Q: A single glutamate sits among the mostly nonpolar residues of this binding site, on a Holliday junction DNA helicase RuvB C-terminal domain-containing protein from Hyphomicrobiales. The binder is a nanobody.

The target sequence is: MDLIRLDRRYLLLIAETFLGGPVGIETIAAALSEPRDAIEDIVEPYLLQQGFIQRTARGRILTEKAWSHLGLAAPASTSIQKRTQLY

The starting nanobody is: QWQLVESGGGLVQAGGSLRLSCTASGRTLSDFIVGWYRQTAGNEREWVAYITILGDTKYADSVKGRFTISRDNAKNTVYLQMNSLKPEDTAVYYCAATRRVGRNRRSASFYDSWGQGTPVTVSS

Predicted starting complex, target first:
């Protein structure tokens, strides 16, 4: 059994596995082994209110506030994607 | 200032087992991605395994099925259990840690902090 709290597991999942997103709710729920409605209705409202995630058309992304909160260094993928973003 | 310290190395016969430990002082290692590397004389460091903050693990093909990386957060320690050891596993083993997130977890340059290493010798 994982001793990390579910809201922290949620943020770490997006950070480590999905490099900050975007990632869909079905994928998140499956990866956390939790029902989608538990994630959407219990975990996400707090994280949205605190400004740690955003829901976008392509899924959930971590905000800069979330990276700072986790104490993690975000990957340089945003800078790489800006240089190589064509198609 | 903090340090990573490896222990558990030594001399073992082929087919034997060792468990290496990587213990942190000054920081909580559970907040870091941790990797194990090994190095033989005249060669660059070779990636062996890593474990993420969430506990996901990956292994080099040369050690899959024989080595297991694990984490004991209560002891602030990451382990490398090495089974079915072969003479080609002879090396100095290093643990390394980072707060970086990205695809390059196998690259030594991904890691910011390194231990001093623990020698492992596997005799035939």
């Amino acid at each position: 059994m994982d001793l990390i709290r579910l809201d922290r597991r949620y943020l770490l999942l997006i950070a480590e596995t999905f490099l900050g997103g975007p990632v869909g709710i079905e994928t998140i729920a499956a990866a956390l082994s939790e029902p989608r409605d538990a994630i959407e209705d219990i975990v996400e409202p707090y994280l949205l209110q605190q400004g740690f995630i955003q829901r976008t058309a392509r899924g959930r992304i971590l905000t800069e506030k979330a990276w700072s909160h986790l104490g993690l260094a975000a990957p340089a993928s945003t800078s790489i994607q800006k240089r190589t973003q064509l198609y | 200032q903090w340090q990573l310290v490896e222990s558990g190395g030594g001399l073992v016969q082929a087919g034997g087992s060792l468990r290496l430990s990587c213990t942190a002082s000054g920081r909580t290692l559970s907040d870091f991605i941790v990797g194990w590397y090994r190095q033989t004389a005249g060669n660059e460091r070779e990636w062996v395994a890593y474990i993420t903050i969430l506990g996901d693990t990956k292994y080099a093909d040369s050690v899959k099925g024989r080595f297991t990386i694990s984490r004991d957060n209560a002891k602030n320690t990451v382990y490398l259990q090495m089974n079915s050891l072969k003479p080609e596993d002879t090396a100095v083993y290093y643990c390394a840690a980072t707060r970086r997130v990205g695809r390059n977890r196998r690259s030594a340059s991904f890691y910011d902090s390194w231990g001093q290493g623990t020698p492992v010798t596997v005799s035939s």

How do they meet?

A: The structures and outcomes here are all computational predictions, not experimental measurements. Numbering runs sequentially along each chain, with no antibody scheme.

That glutamate, target Glu16, accepts hydrogen bonds from the backbone of Ile53 and Leu54 in the nanobody's CDR2, whose side chains rest against a target helix. In CDR3, Val101 nestles against target Trp67, Leu72 and Pro75. In CDR1, Asp31 forms a salt bridge with target Arg8. This design is the initial reference.

Q: What happens with T52S in CDR2 and G102R in CDR3?

A: The variant ranks higher and becomes the reference, keeping both substitutions. Binder residue 52 only grazes target Glu16, as either threonine or serine. Binder Gly102 makes little contact with target Leu19 and Pro75, whereas Arg102 lies against Pro75 and hydrogen-bonds to the backbone of target Ala74. Binder Arg100 also gains contact with target Ala73. A better hold on this loop may explain the gain, though neither substitution is tested alone.

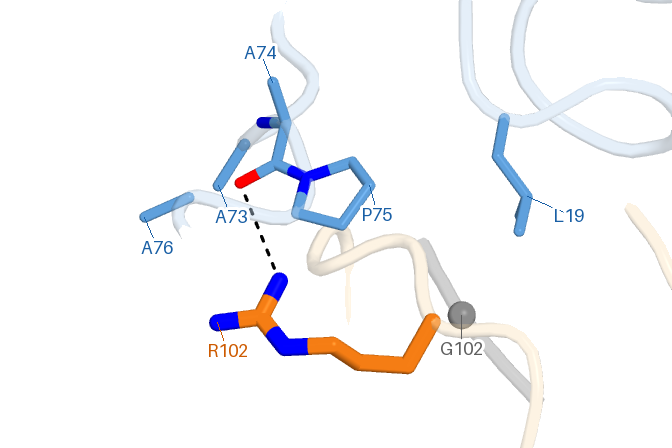
G102R, with the old side chain in gray, the new one in orange, and target Leu19, Ala73, Ala74, Pro75 and Ala76 in blue. The close-ups each come from a single predicted structure, whose polar contacts are dashed; only those that persist from model to model count as bonds in the text.

Q: And L54N in CDR2 with R106S in CDR3?

A: This is expected to be a much weaker binder. In the reference, binder Leu54 fits against target Arg9, Leu12 and Leu13, while binder Arg106 has no consistent partner. The variant cannot be placed reliably on the target. A polar asparagine plausibly suits that greasy patch poorly, but the serine may contribute too.

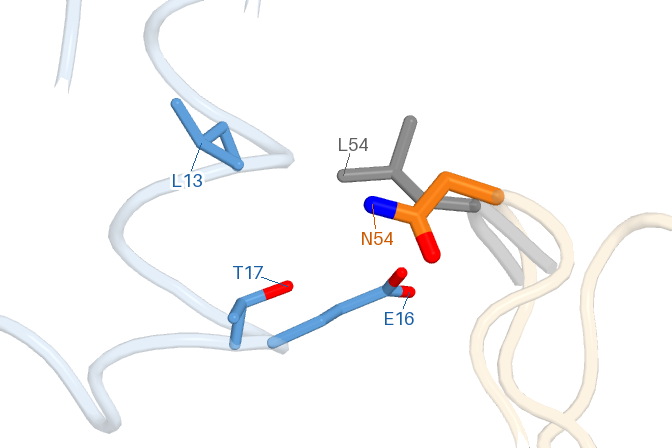
L54N near target Leu13, Glu16 and Thr17, with the reference binder overlaid on the variant's pose.

Q: How about L54V, paired with R103F in CDR3?

A: It ranks far lower. The substitutions alter both binder Leu54 on the helix and binder Arg103, which leans on target Leu19, and the resulting binding mode is uncertain. Valine is hydrophobic but shorter than leucine, so position 54 may need reach as well as nonpolar character. Its effect cannot be separated from the phenylalanine's.

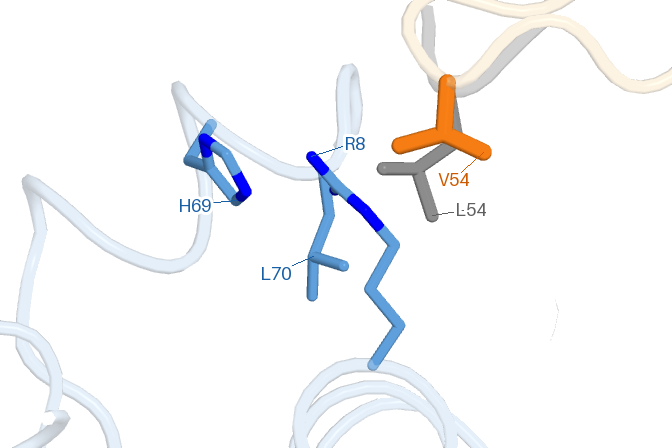
L54V near target Arg8, His69 and Leu70, with the reference binder superimposed on the variant.

Q: What does R102L do by itself?

A: The modelled interface deteriorates. Binder Arg102's hydrogen bond to target Ala74 and its packing against Pro75 give way to a faint contact between the leucine and target Leu19. Binder Arg100 also leaves target Ala73. Arginine's long, flexible chain and polar tip seem to suit this loop better than a shorter, branched hydrocarbon.

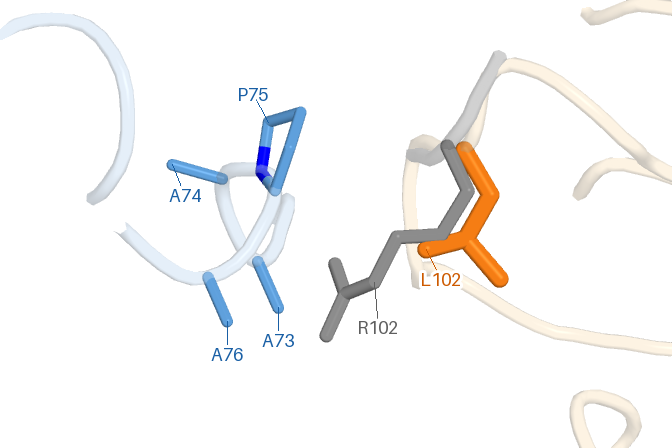
R102L beside target Ala73, Ala74, Pro75 and Ala76.

Q: What about R99L, also in CDR3?

A: It is predicted to destabilize the complex severely. Binder Arg99 rests on target Leu72 and forms a backbone-to-backbone hydrogen bond with target Ala73. With leucine, no dependable pose emerges. Leucine could in principle make the same backbone bond, which suggests that the arginine side chain helps through packing or by positioning CDR3.

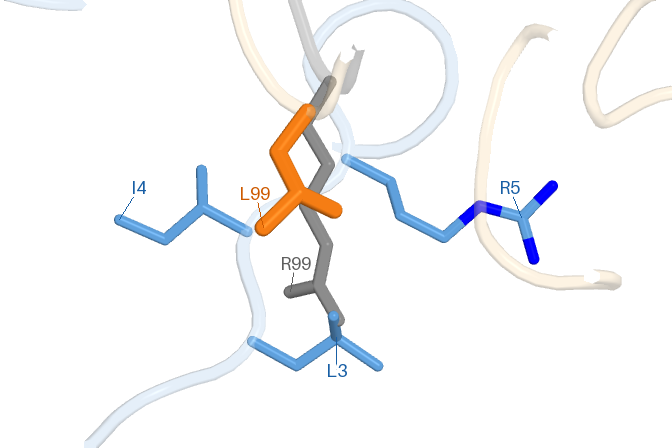
R99L near target Leu3, Ile4 and Arg5, with the reference binder overlaid on the variant's pose.

Q: How does N104G, further along that loop, fare?

A: The variant ranks lower. Neither asparagine nor glycine keeps a contact with the target, so the contacts do not explain this. Glycine might make CDR3 more flexible and costlier to order.

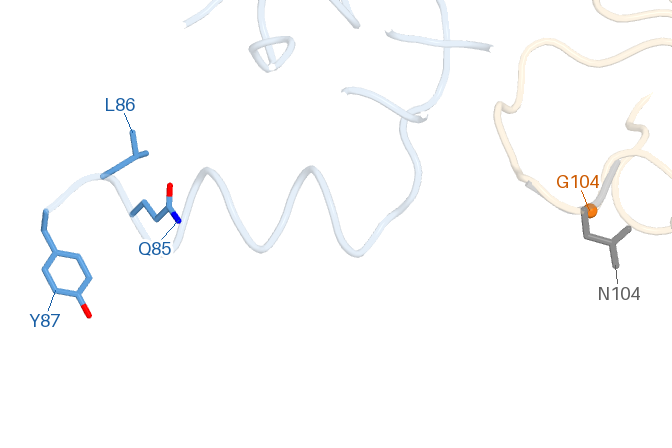
N104G with target Gln85, Leu86 and Tyr87.

Q: And T28I in CDR1?

A: The ranking is essentially unchanged, and the reference keeps Thr28. Neither side chain engages the target consistently, so the added hydrophobic surface presumably has nothing to cover.

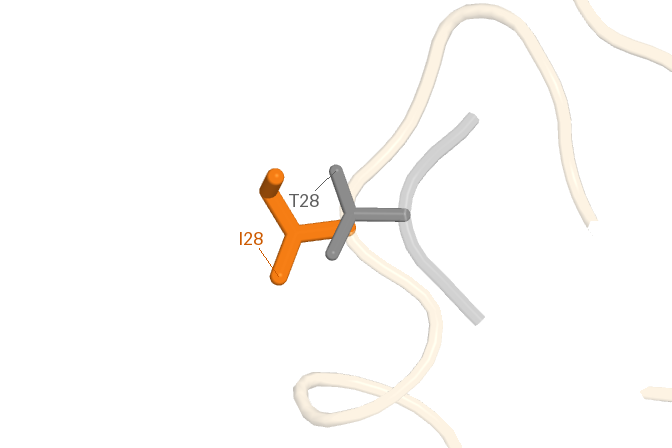
T28I, with no target residue close enough to be drawn.

Q: What comes of combining S52H and I53L in CDR2?

A: The modelled interface deteriorates sharply. Binder Ser52 only brushes target Glu16, but binder Ile53 fits against target Leu12, Glu16 and Leu72 while its backbone bonds to the glutamate. The variant's placement is too uncertain to assign contacts. Histidine could crowd the loop, or leucine's different branching could spoil the fit, and the pair leaves both possibilities open.

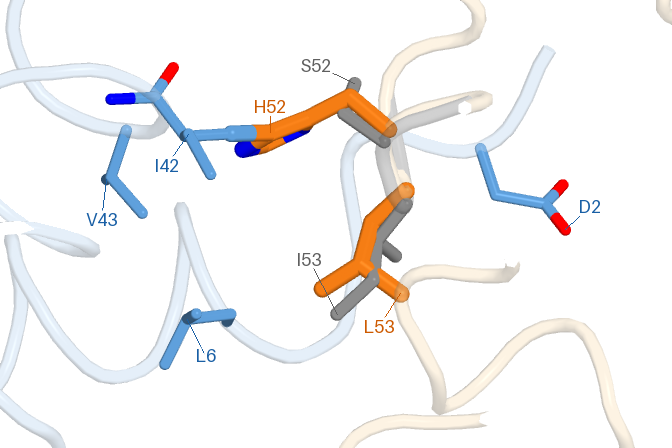
S52H and I53L near target Asp2, Leu6, Ile42 and Val43, with the reference binder superimposed on the variant.

Q: What about I33T in CDR1 with T98G in CDR3?

A: That combination ranks far lower. Binder Ile33 scarcely reaches target Glu16 and binder Thr98 has no lasting target contact, yet the variant lacks a well-defined pose. Direct contacts explain little here. One or both residues may support the binding loops from within the nanobody.

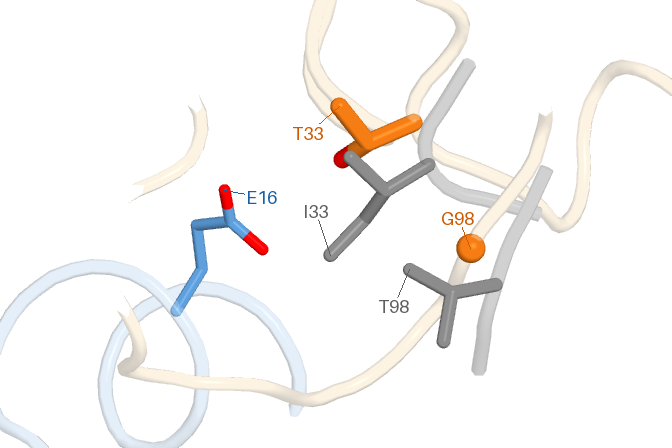
I33T and T98G with target Glu16.

Q: And two tyrosines, D56Y in CDR2 and R103Y in CDR3?

A: The variant is expected to be a weaker binder. Binder Asp56 skims target Thr17, and Tyr56 makes only glancing contacts with target Leu13, Thr17 and Ala31. Binder Tyr103 sits against target Leu19 as the arginine does, while binder Arg100 loses target Ala73. The rings appear to add little useful packing, though neither can be singled out.

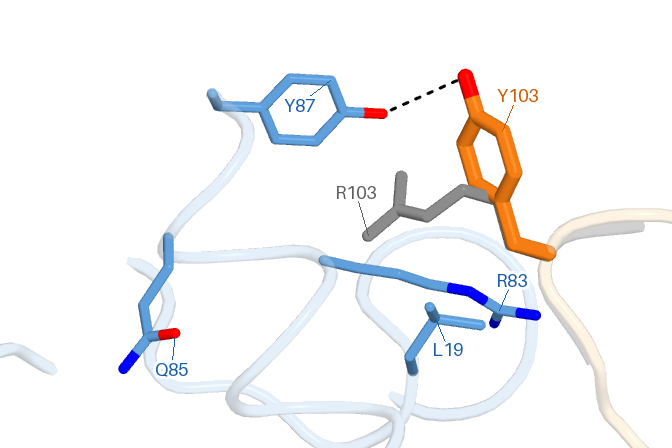
R103Y with target Leu19, Arg83, Gln85 and Tyr87.

Q: What is the effect of R105L in CDR3?

A: It is predicted to stabilize the complex, and Leu105 joins Ser52 and Arg102 in the reference. Binder Arg105 lies against target Glu16 and hydrogen-bonds to its backbone, whereas leucine has no persistent target contact. Binder Arg100's contact with target Ala73 disappears too, so it seems dispensable. These losses do not explain the gain. Leucine may favor a useful loop shape or ease repulsion within an arginine-rich CDR3.

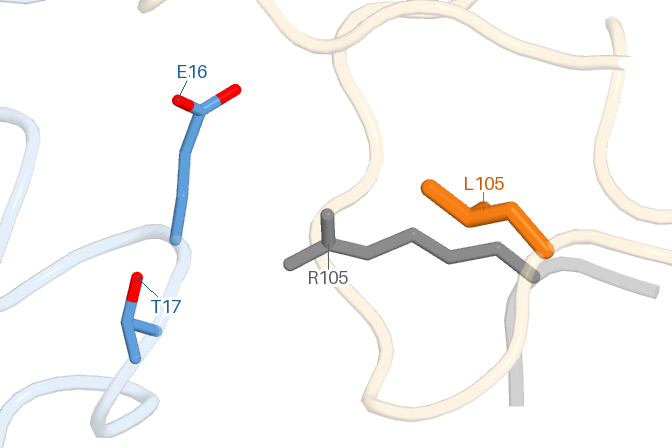
R105L with target Glu16 and Thr17.

Q: How does S52I compare with that reference?

A: The modelled interface improves, and the substitution is carried forward. With Leu105 present, binder Ser52 hydrogen-bonds to target Glu16, and Ile52 replaces that bond with packing against the same residue. Glutamate has a nonpolar stem beneath its charged tip, and covering it may be worth more than a hydrogen bond that water can also supply.

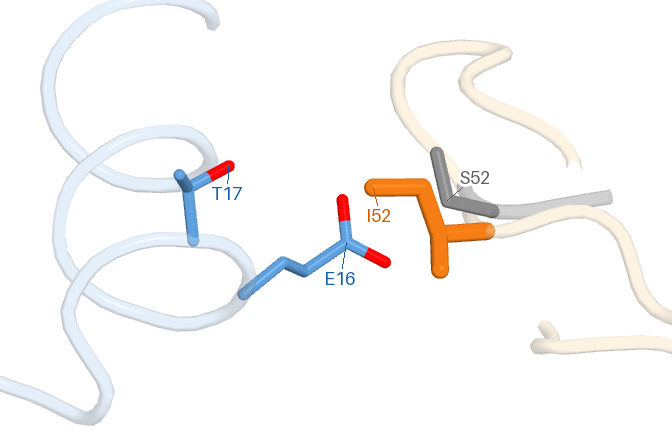
S52I beside target Glu16 and Thr17.

Q: What does V101L do in CDR3?

A: It ranks far lower. Binder Val101 fits against target Trp67, Leu72 and Pro75. Leucine keeps Trp67, Leu72 and the backbone bond to target Ala73, but exchanges Pro75 for target Ala15, Glu16 and Leu19. The pose shifts, and binder Arg102 loses Pro75 as well. The longer side chain seems to push the nanobody out of a snug fit, despite reaching new neighbors.

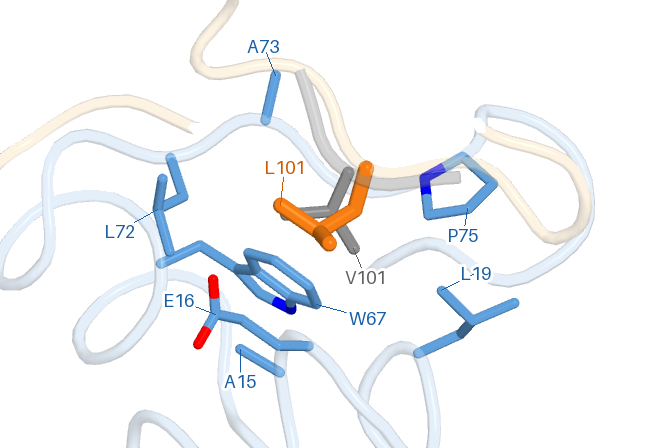
V101L among target Ala15, Glu16, Leu19, Trp67, Leu72, Ala73 and Pro75.

Q: And I52V, back in CDR2?

A: A much weaker binder is expected. Binder Ile52 presses against target Glu16, while the valine variant has no trustworthy placement. Isoleucine's extra carbon may matter for that packing. However, earlier references hold a pose with the smaller threonine or serine, so size alone cannot explain so large a drop.

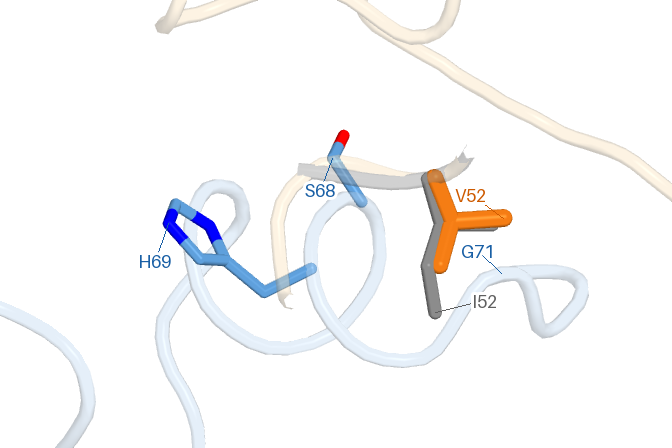
I52V near target Ser68, His69 and Gly71, with the reference binder overlaid on the variant's pose.

Q: What happens with R103W alone?

A: The variant ranks lower. Both arginine and tryptophan lie against target Leu19, so the contacts offer no clear cause. A flexible chain with a water-friendly tip may suit this spot better than a rigid ring. The phenylalanine and tyrosine variants fit that reading, although each carries another substitution.

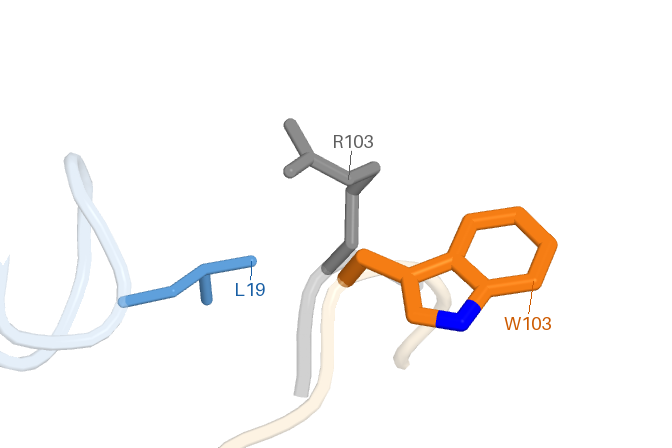
R103W beside target Leu19.

Q: What about R102I?

A: It is predicted to destabilize the complex greatly. In the reference, binder Arg102 rests on target Pro75, and with isoleucine the nanobody's position becomes uncertain. As with leucine, a shorter, branched hydrocarbon appears to be a poor replacement for this arginine.

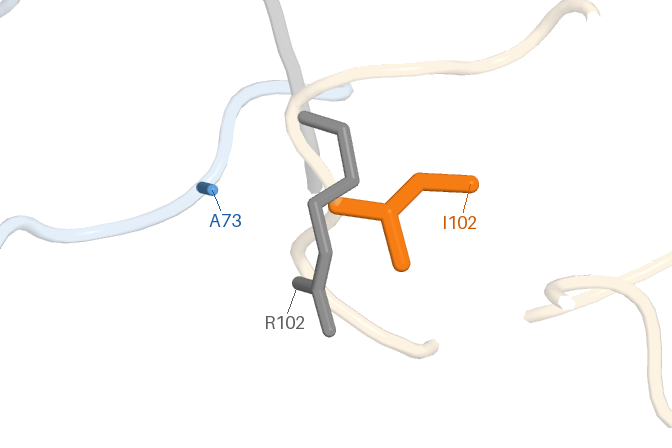
R102I near target Ala73, with the reference binder superimposed on the variant.

Q: Which design comes out best overall?

A: The one carrying T52I, G102R and R105L relative to the start. It ranks far higher than the starting nanobody, and its interface is predicted with confidence.

Its sequence is: QWQLVESGGGLVQAGGSLRLSCTASGRTLSDFIVGWYRQTAGNEREWVAYIIILGDTKYADSVKGRFTISRDNAKNTVYLQMNSLKPEDTAVYYCAATRRVRRNLRSASFYDSWGQGTPVTVSS

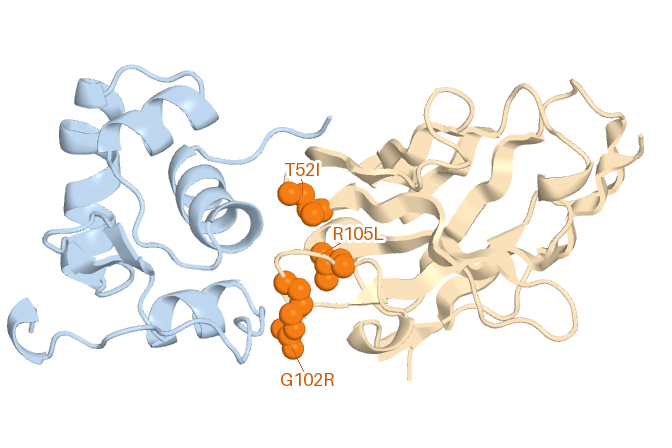
The whole final complex, with the target in pale blue, the binder in pale orange and the side chains that differ from the start as orange spheres.

Q: What does this target want from a binder?

A: Along the target helix, the predictions favor a hydrophobic CDR2. Binder Ile52 covers target Glu16, while binder Ile53 and Leu54 offer that glutamate backbone hydrogen bonds and pack against the nearby leucines. Binder Asp31 keeps its salt bridge to target Arg8, though no variant tests it.

Along the target loop from Gly71 to Pro75, they favor a CDR3 that pairs its backbone with target Ala73 through Arg99 and a compact Val101. They also favor long, flexible arginines at binder positions 102 and 103, against target Pro75 and Leu19 respectively, and leucine over arginine at 105.

They disfavor leucine at binder positions 99 and 101, branched hydrocarbons at 102, tryptophan and perhaps other rings at 103, glycine at 104 and valine at 52. Replacing Ile53 or Leu54 also looks risky, although that evidence comes only from paired substitutions.